Scientist: The target is a bacterial HD domain-containing protein: MPTLEDAIALAVAAHKGQKDKVGLPYILHPLRVMFRCGDDVERVVAVLHDVVEDTTTTLDELRKQGYAKEIVDAVDAITQRGGESKEDYMQRLVRNSIARRVKLADLEDNMDLRRLPEITERDRARLNRYIKAWQKLKGIEP

The starting design is a 69-residue minibinder: GDISDDLTEEEIAADEDIVFPALKKIHAAVKSGKMTKAEQAEAHLYYMNKYGGKVFVQALRRLQRELAQ

Predicted structure:
């Protein structure tokens, strides 16, 4: 079974050259999400949570590298799919407790306003979507 | 988050329709020998950073499905 260090190395390689909204290395986001997590299973899922969604890495590659079913299932659950309704995505998240806890950490990192130079109209709309998703996953309805 | 986090589902689909033909041309250029693998990687990174990873991956997976038919 790959270690947490192996997962970090995979994420660094997979995200290499990718930038966030403000031009910083994208890998910093998965790392910050990982540091919000309370155990190593969650940390592995957190650091990998965007590799399938945002890079050419596949779930089958994770299986071949020996990641446990529990980890692969959580990465699968947190990976949004093309054409999938938000309702179906939320159902997958609430059914997987690891994915749900990692998604909460993900949303909290995405809502950290200190990293924005200002709040544009698109930022406001995005933040409102994050707030609603966070409330649903915490069990708080809008 | 990347640039795609600002987008609605409709905007993601619209951007995918821009990126998909570009990836198709890049694939053809590599296959014909007009573009190297290193040049392909640079072009892929350009689209990842311009449109976000989610849009890029959805467009790439769509191309892979088309090529498998």
């Amino acid at each position: 079974m790959p270690t947490l260090e192996d997962a970090i190395a995979l994420a660094v390689a997979a995200h290499k050259g990718q930038k966030d909204k403000v031009g910083l290395p994208y890998i910093l986001h998965p790392l910050r999400v990982m540091f919000r997590c309370g155990d190593d299973v969650e940390r592995v899922v957190a650091v990998l949570h965007d590799v399938v969604e945002d890079t050419t890495t596949t779930l089958d590659e994770l299986r071949k590298q020996g990641y446990a079913k529990e980890i692969v299932d959580a990465v699968d659950a947190i990976t949004q799919r093309g054409g999938e309704s938000k309702e179906d995505y939320m159902q997958r998240l609430v059914r997987n407790s690891i994915a749900r806890r990692v998604k909460l950490a993900d949303l909290e990192d995405n809502m950290d306003l200190r990293r924005l130079p200002e709040i544009t109209e698109r930022d406001r709309a995005r933040l409102n979507r994050y707030i609603k998703a966070w409330q649903k996953l915490k069990g708080i309805e809008p | 988050g990347d640039i795609s986090d600002d987008l609605t589902e409709e905007e993601i689909a619209a951007d995918e329709d821009i990126v998909f033909p570009a990836l198709k041309k890049i694939h053809a250029a590599v296959k014909s020998g007009k573009m190297t693998k290193a040049e392909q990687a640079e072009a892929h990174l350009y689209y990842m950073n311009k449109y976000g990873g989610k849009v890029f991956v959805q467009a790439l997976r769509r191309l892979q499905r088309e090529l498998a038919q």

Where do they meet?

Colleague: The binder's opening loop lies against a basic target patch of Lys21, Arg122, Arg126 and Arg129. Its second helix meets target Gly17 to Lys19, and its third follows the target loop from Glu53 to Thr57, also reaching Gln80 and Gly82. The structures are computed, and every effect on binding reflects a prediction model's judgment of the interface, not a measurement.

Scientist: The first round puts tyrosine in place of binder Gly1 and leucine in place of Asp2. What happens?

Colleague: Gly1's backbone hydrogen-bonds to target Asn110, while Asp2 rests against target Tyr26, near Asp54. The pair is predicted to be neutral, so the starting design remains our baseline. Tyrosine bonds to target Lys21 and Arg126, and leucine touches Tyr26 and Asp54, perhaps just trading comparable contacts.

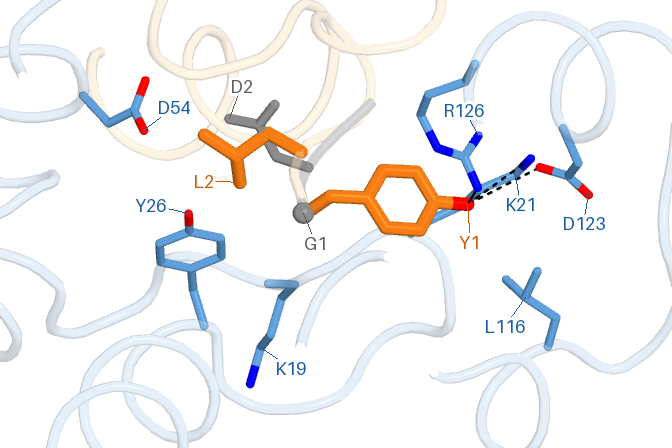
Tyrosine in place of Gly1 and leucine in place of Asp2 near target Lys21, Tyr26 and Arg126, with old side chains gray, new ones orange and target residues blue. Each close-up shows one of several predicted models, with close polar atoms joined by dashes; the discussion ignores those that don't recur across predictions.

Scientist: And aspartate in place of Glu9, with serine in place of Gly53?

Colleague: Glu9 grazes target Glu84 to Lys86, and Gly53 grazes target Gln18, Glu53 and Asp54. The prediction is again neutral. Aspartate finds no steady partner. Serine bonds to target Asp54, but binder Lys54 loses its backbone bond there, which may cancel the gain.

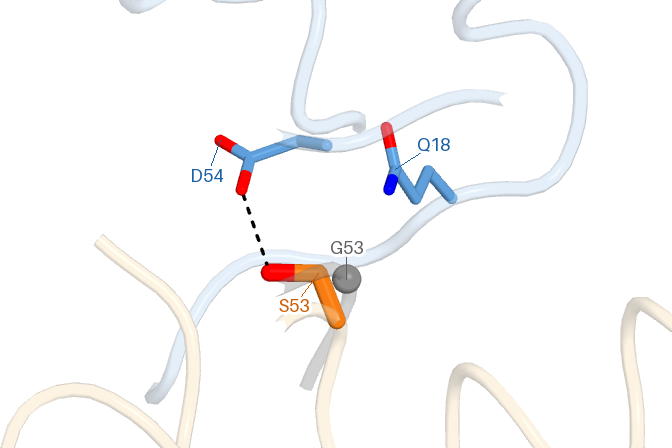
Serine in place of Gly53, beside target Gln18 and Asp54.

Scientist: What about histidine in place of Gln58 and glutamine in place of Leu60?

Colleague: Gln58 lies against target Gly82, and Leu60 brushes target Thr56. This is predicted to be strongly deleterious. The binder cannot be placed reliably, so no contacts explain why.

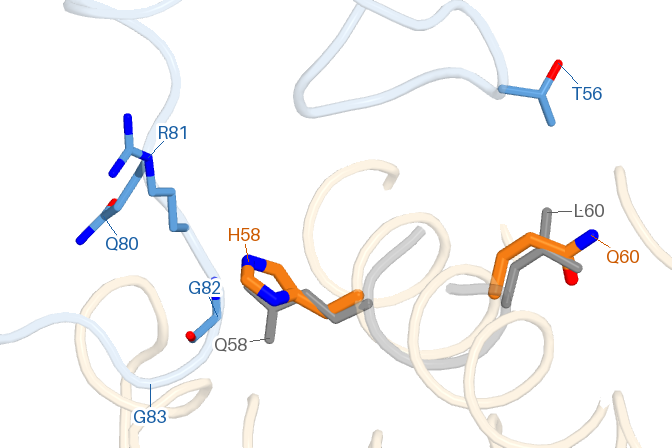
Histidine in place of Gln58 and glutamine in place of Leu60, overlaid on the earlier pose near target Thr56 and Gly82.

Scientist: Asparagine in place of Asp6, with alanine in place of Val57?

Colleague: Asp6 forms salt bridges with target Lys21 and Arg126, and Val57 nestles against target Glu53 to Thr55. The predicted effect is strongly deleterious, leaving no trustworthy pose. Lost charge or lost packing could be responsible.

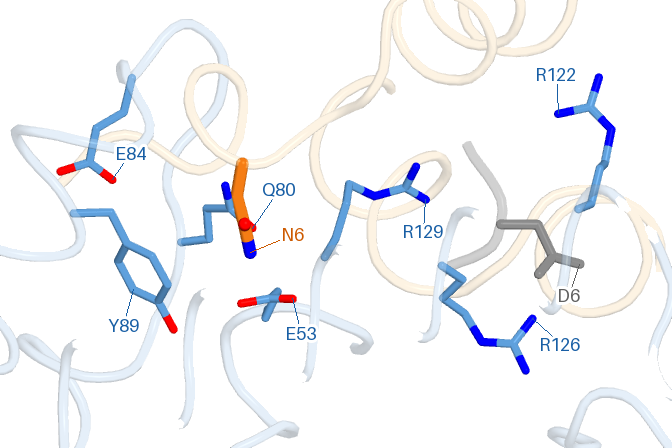
Asparagine in place of Asp6, overlaid on the earlier pose near target Arg122 and Arg126.

Scientist: How about glutamate in place of Asp2 and arginine in place of Glu9?

Colleague: Asp2 touches target Tyr26, and Glu9 sits loosely by target Lys86. These too are predicted to be strongly deleterious. The pose is uncertain, so repulsion between arginine and that lysine is only a guess.

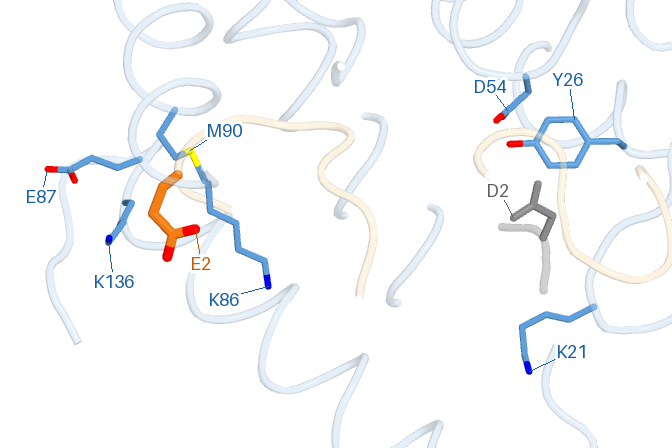
Glutamate in place of Asp2, overlaid on the earlier pose near target Tyr26 and Asp54.

Scientist: What does tyrosine in place of Leu60 do?

Colleague: Leucine only just reaches target Thr56. The mutation is predicted to be beneficial and joins the baseline. Tyrosine settles against Thr56, its broad ring probably covering the threonine better, although binder Gly1 loses its bond to target Asn110.

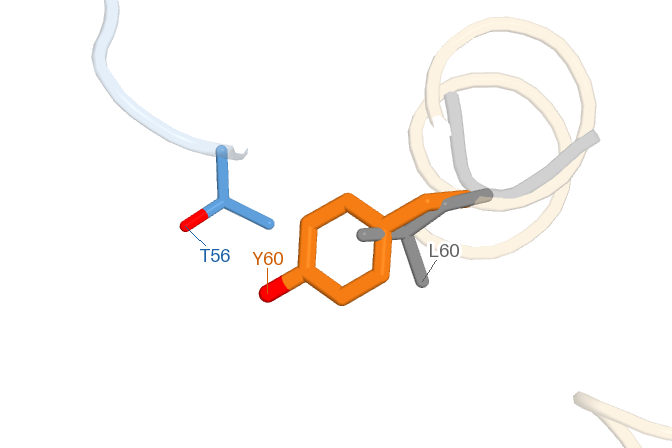
Tyrosine in place of Leu60, beside target Thr56.

Scientist: Next, aspartate in place of Glu9 and threonine in place of Met48?

Colleague: Glu9 still skims target Lys86, and Met48 leans on target Gln18. Predicted to be beneficial, both are carried forward. Aspartate forms a salt bridge with Lys86, threonine keeps the Gln18 contact, and binder Gly1 regains its bond. The bridge plausibly helps, but the same aspartate made none earlier, so neither mutation gets sole credit.

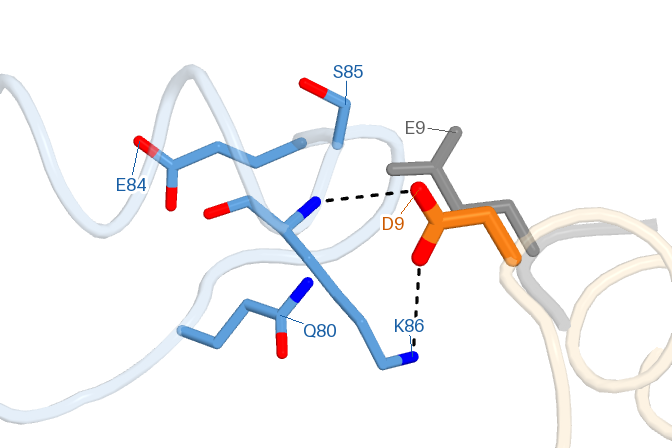
Aspartate in place of Glu9, near target Ser85 and Lys86.

Scientist: And isoleucine in place of Thr48, with tryptophan in place of Gln58?

Colleague: The old residues touch target Gln18 and Gly82, respectively. This round is predicted to be neutral, and the baseline stands. Isoleucine keeps Gln18 and tryptophan spreads over target Gln80 to Gly82, so broader contact alone seems insufficient.

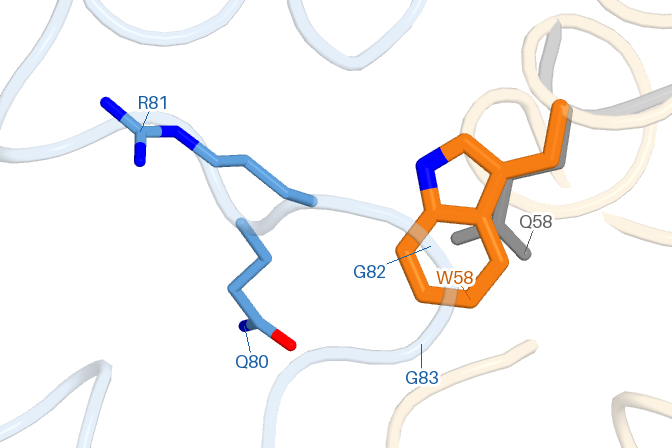
Tryptophan in place of Gln58, by target Gln80 to Gly83.

Scientist: What of aspartate in place of Glu11 and tyrosine in place of Asn49?

Colleague: Glu11 pairs with target Arg122, and Asn49 hydrogen-bonds to the backbone of target Gly17 and Lys19. The prediction is strongly deleterious, with no dependable placement. Aspartate may fall short, or tyrosine may be too bulky to replace the amide's bonds.

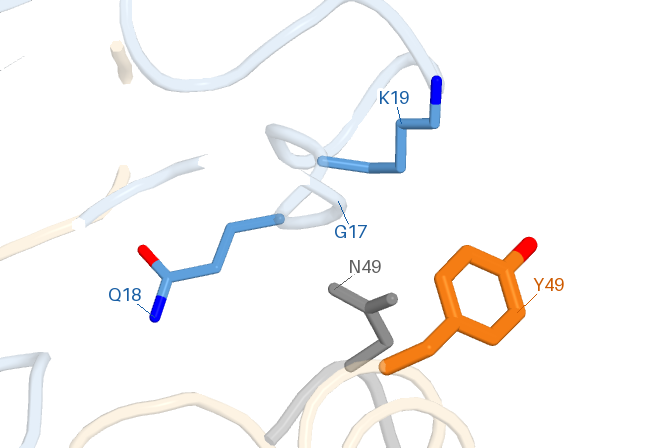
Tyrosine in place of Asn49, with target Gly17 to Lys19.

Scientist: Aspartate in place of Leu7, and serine in place of Thr48?

Colleague: Leu7 brushes target Arg122 and Arg129, while Thr48 meets target Gln18. They are predicted to be neutral and are not kept. Aspartate's backbone bonds to target Lys86 and serine to Gln18, but binder Asp5 loses bonds to target Arg129 and Tyr130, possibly offsetting the gains.

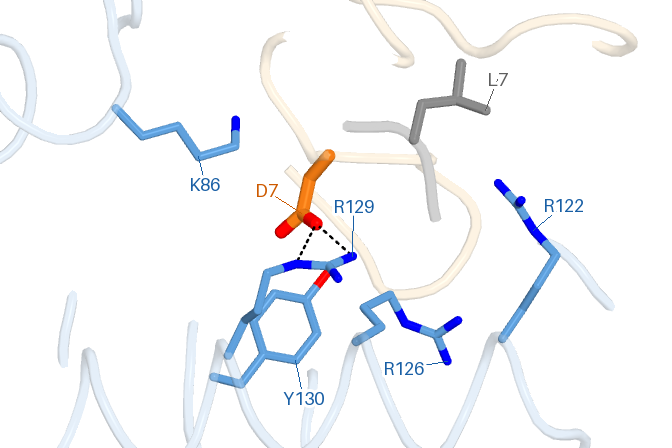
Aspartate in place of Leu7, with target Lys86, Arg122 and Arg129.

Scientist: What follows from valine in place of Phe56 and glutamate in place of Val57?

Colleague: Phe56 rests on target Thr56, and Val57 on target Glu53 to Thr55. The combination is predicted to be strongly deleterious. No reliable pose emerges; glutamate may be repelled by the acidic loop, and valine may poorly replace the ring.

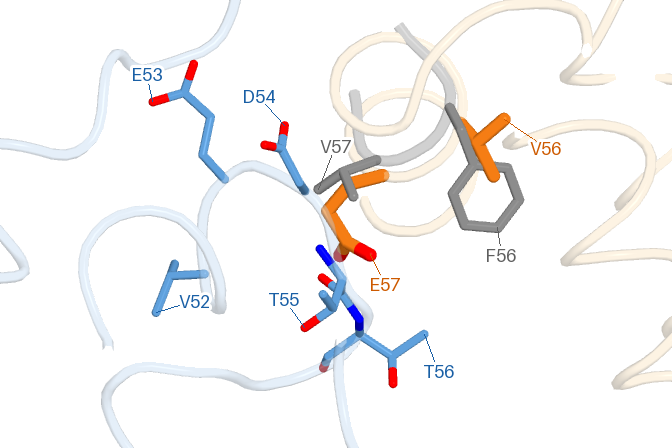
Valine in place of Phe56 and glutamate in place of Val57, with target Val52 to Thr56.

Scientist: And asparagine in place of Asp15, with phenylalanine in place of Gln58?

Colleague: Asp15 has no steady partner, and Gln58 touches target Gly82. The pair is predicted to be beneficial and enters the baseline. Asparagine stays unengaged, while phenylalanine covers target Gln80 to Gly82. A flat ring probably suits this glycine-rich loop, though it is not tested alone, and tryptophan made similar contacts in a neutral pair.

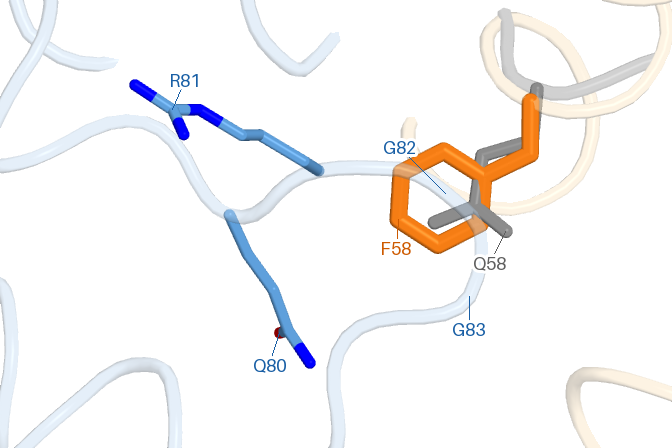
Phenylalanine in place of Gln58, by target Gln80 to Gly83.

Scientist: How about tryptophan in place of Asp6 and asparagine in place of Phe56?

Colleague: Asp6 bridges target Lys21 and Arg126, and Phe56 covers target Thr56. A strongly deleterious effect is predicted. Tryptophan touches both basic residues without salt bridges, and asparagine loses Thr56. Either loss could matter.

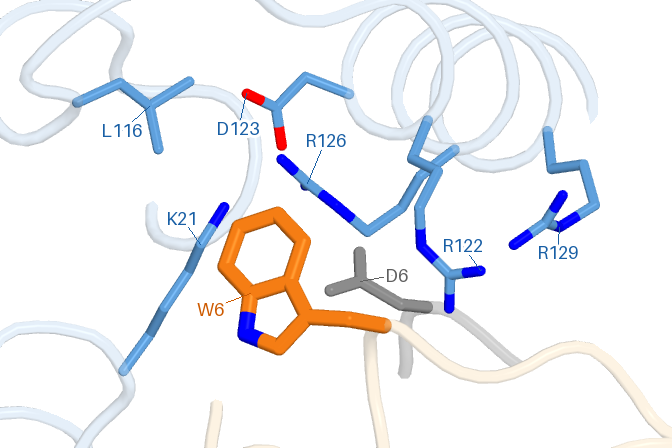
Tryptophan in place of Asp6, near target Lys21, Arg122 and Arg126.

Scientist: Isoleucine in place of Lys54?

Colleague: The lysine lies along target Glu53 and Gln80, bonding to Gln80 and, through its backbone, to target Asp54. This is predicted to be neutral, so lysine stays. Isoleucine preserves the packing and backbone bond, suggesting the charge is dispensable.

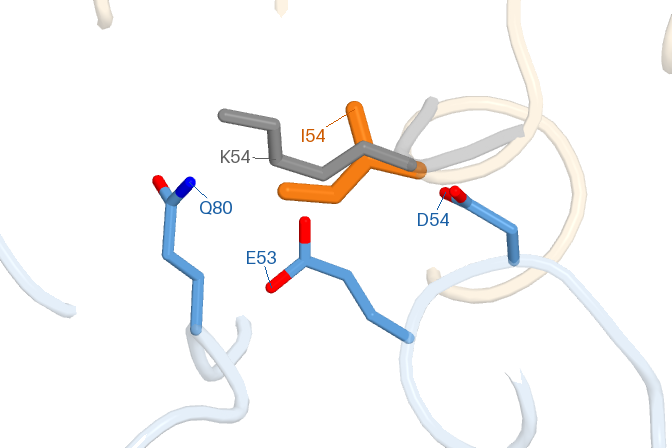
Isoleucine in place of Lys54, with target Glu53, Asp54 and Gln80.

Scientist: What about asparagine in place of Asp6 and methionine in place of Leu45?

Colleague: Asp6 holds its two salt bridges, and Leu45 contacts target Gly17 and Gln18. With a neutral prediction, neither is adopted. Methionine keeps leucine's contacts, and asparagine hydrogen-bonds to target Arg126, apparently an adequate substitute. That points to alanine at binder position 57 as the earlier problem, albeit on another baseline.

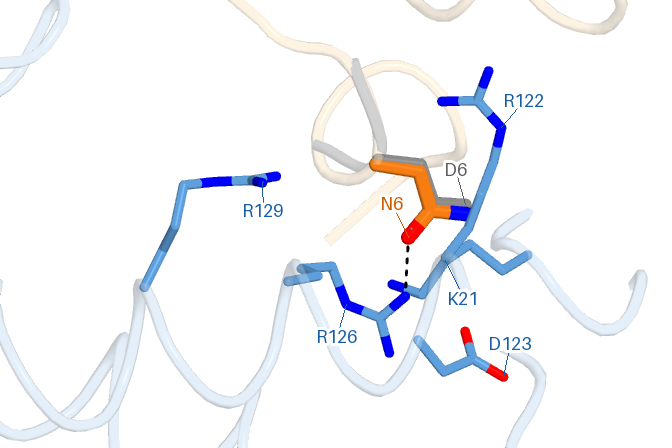
Asparagine in place of Asp6, near target Lys21 and Arg126.

Scientist: Then serine in place of Asp9, with isoleucine in place of Phe56?

Colleague: Asp9 engages target Ser85 and Lys86, and Phe56 meets target Thr56. Together they are predicted to be strongly deleterious. Neither replacement holds a steady contact, and binder Leu7 loses a backbone bond to Lys86, so two anchors seem to loosen at once.

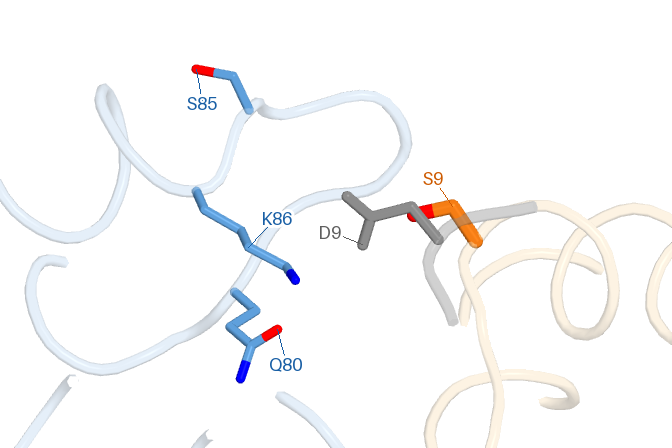
Serine in place of Asp9, with target Ser85 and Lys86.

Scientist: And asparagine in place of Asp6, now with aspartate in place of Ala28?

Colleague: Asp6 sits in the basic patch, while Ala28 has no steady target contact. The result is predicted to be neutral, leaving the baseline unchanged. Asparagine again bonds to target Arg122 and Arg126, which probably suffices, and the new aspartate finds no partner.

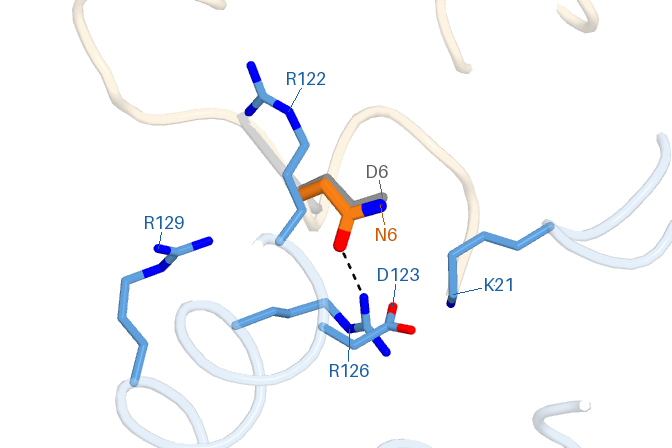
Asparagine in place of Asp6, beside target Arg122 and Arg126.

Scientist: Glutamate in place of Asp9, and tryptophan in place of Ile12?

Colleague: Asp9 holds both the side chain and backbone of target Lys86, which Ile12 only grazes. This is predicted to be deleterious. Neither new residue makes steady contact. The longer acid may fit poorly, or tryptophan's bulk may displace the helix.

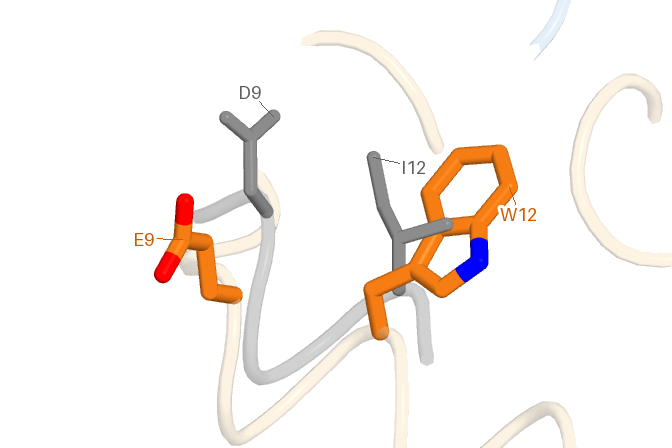
Glutamate in place of Asp9 and tryptophan in place of Ile12, with the old binder overlaid on the new pose.

Scientist: What about tyrosine in place of Lys54 and serine in place of Arg61?

Colleague: Lys54 contacts target Glu53, Asp54 and Gln80, and Arg61 bonds to the backbone of target Val52, Thr55 and Thr57. The round is predicted to be strongly deleterious. Tyrosine adds bonds to target Arg81 and Gly82, but serine loses contact. Since binder position 54 tolerates isoleucine, losing arginine is the likelier cause.

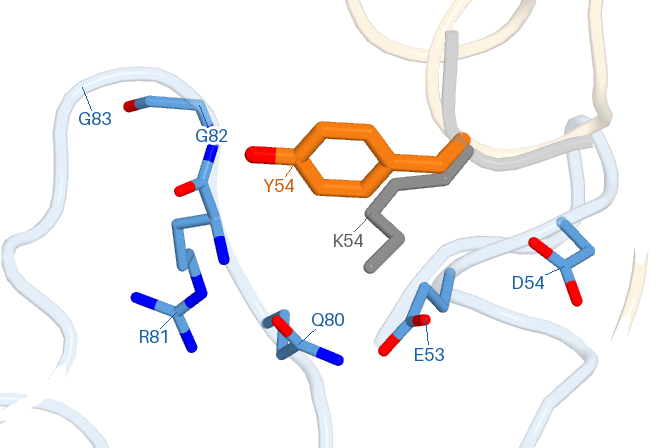
Tyrosine in place of Lys54, near target Glu53, Gln80 and Arg81.

Scientist: Which design ranks best overall?

Colleague: The one carrying Asp9, Asn15, Thr48, Phe58 and Tyr60, whose interface is confidently predicted and ranks far above the start: GDISDDLTDEEIAANEDIVFPALKKIHAAVKSGKMTKAEQAEAHLYYTNKYGGKVFVFAYRRLQRELAQ

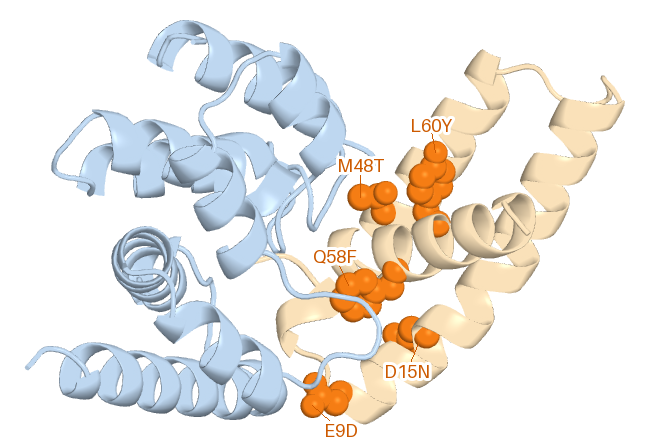
The final complex, with the target pale blue, the binder pale orange and side chains that differ from the start as orange spheres.

Scientist: So what does this target want from a binder?

Colleague: The predictions favor a third helix with aromatic Phe56 and Tyr60 against target Thr56, Phe58 over target Gln80 to Gly82, nonpolar Val57 against the acidic loop, and Arg61 reaching that loop's backbone. Elsewhere on the binder, they favor a short acid at position 9 for target Lys86, aspartate or asparagine at 6 for the basic patch, Glu11 for target Arg122, and Asn49 for the backbone of target Gly17 and Lys19. Binder positions 45, 48 and 54 are more forgiving.

They disfavor shrinking binder Phe56 or Arg61, putting alanine or an acid at 57, and adding bulk at 6 or 49, though each of those warnings is inferred from paired mutations.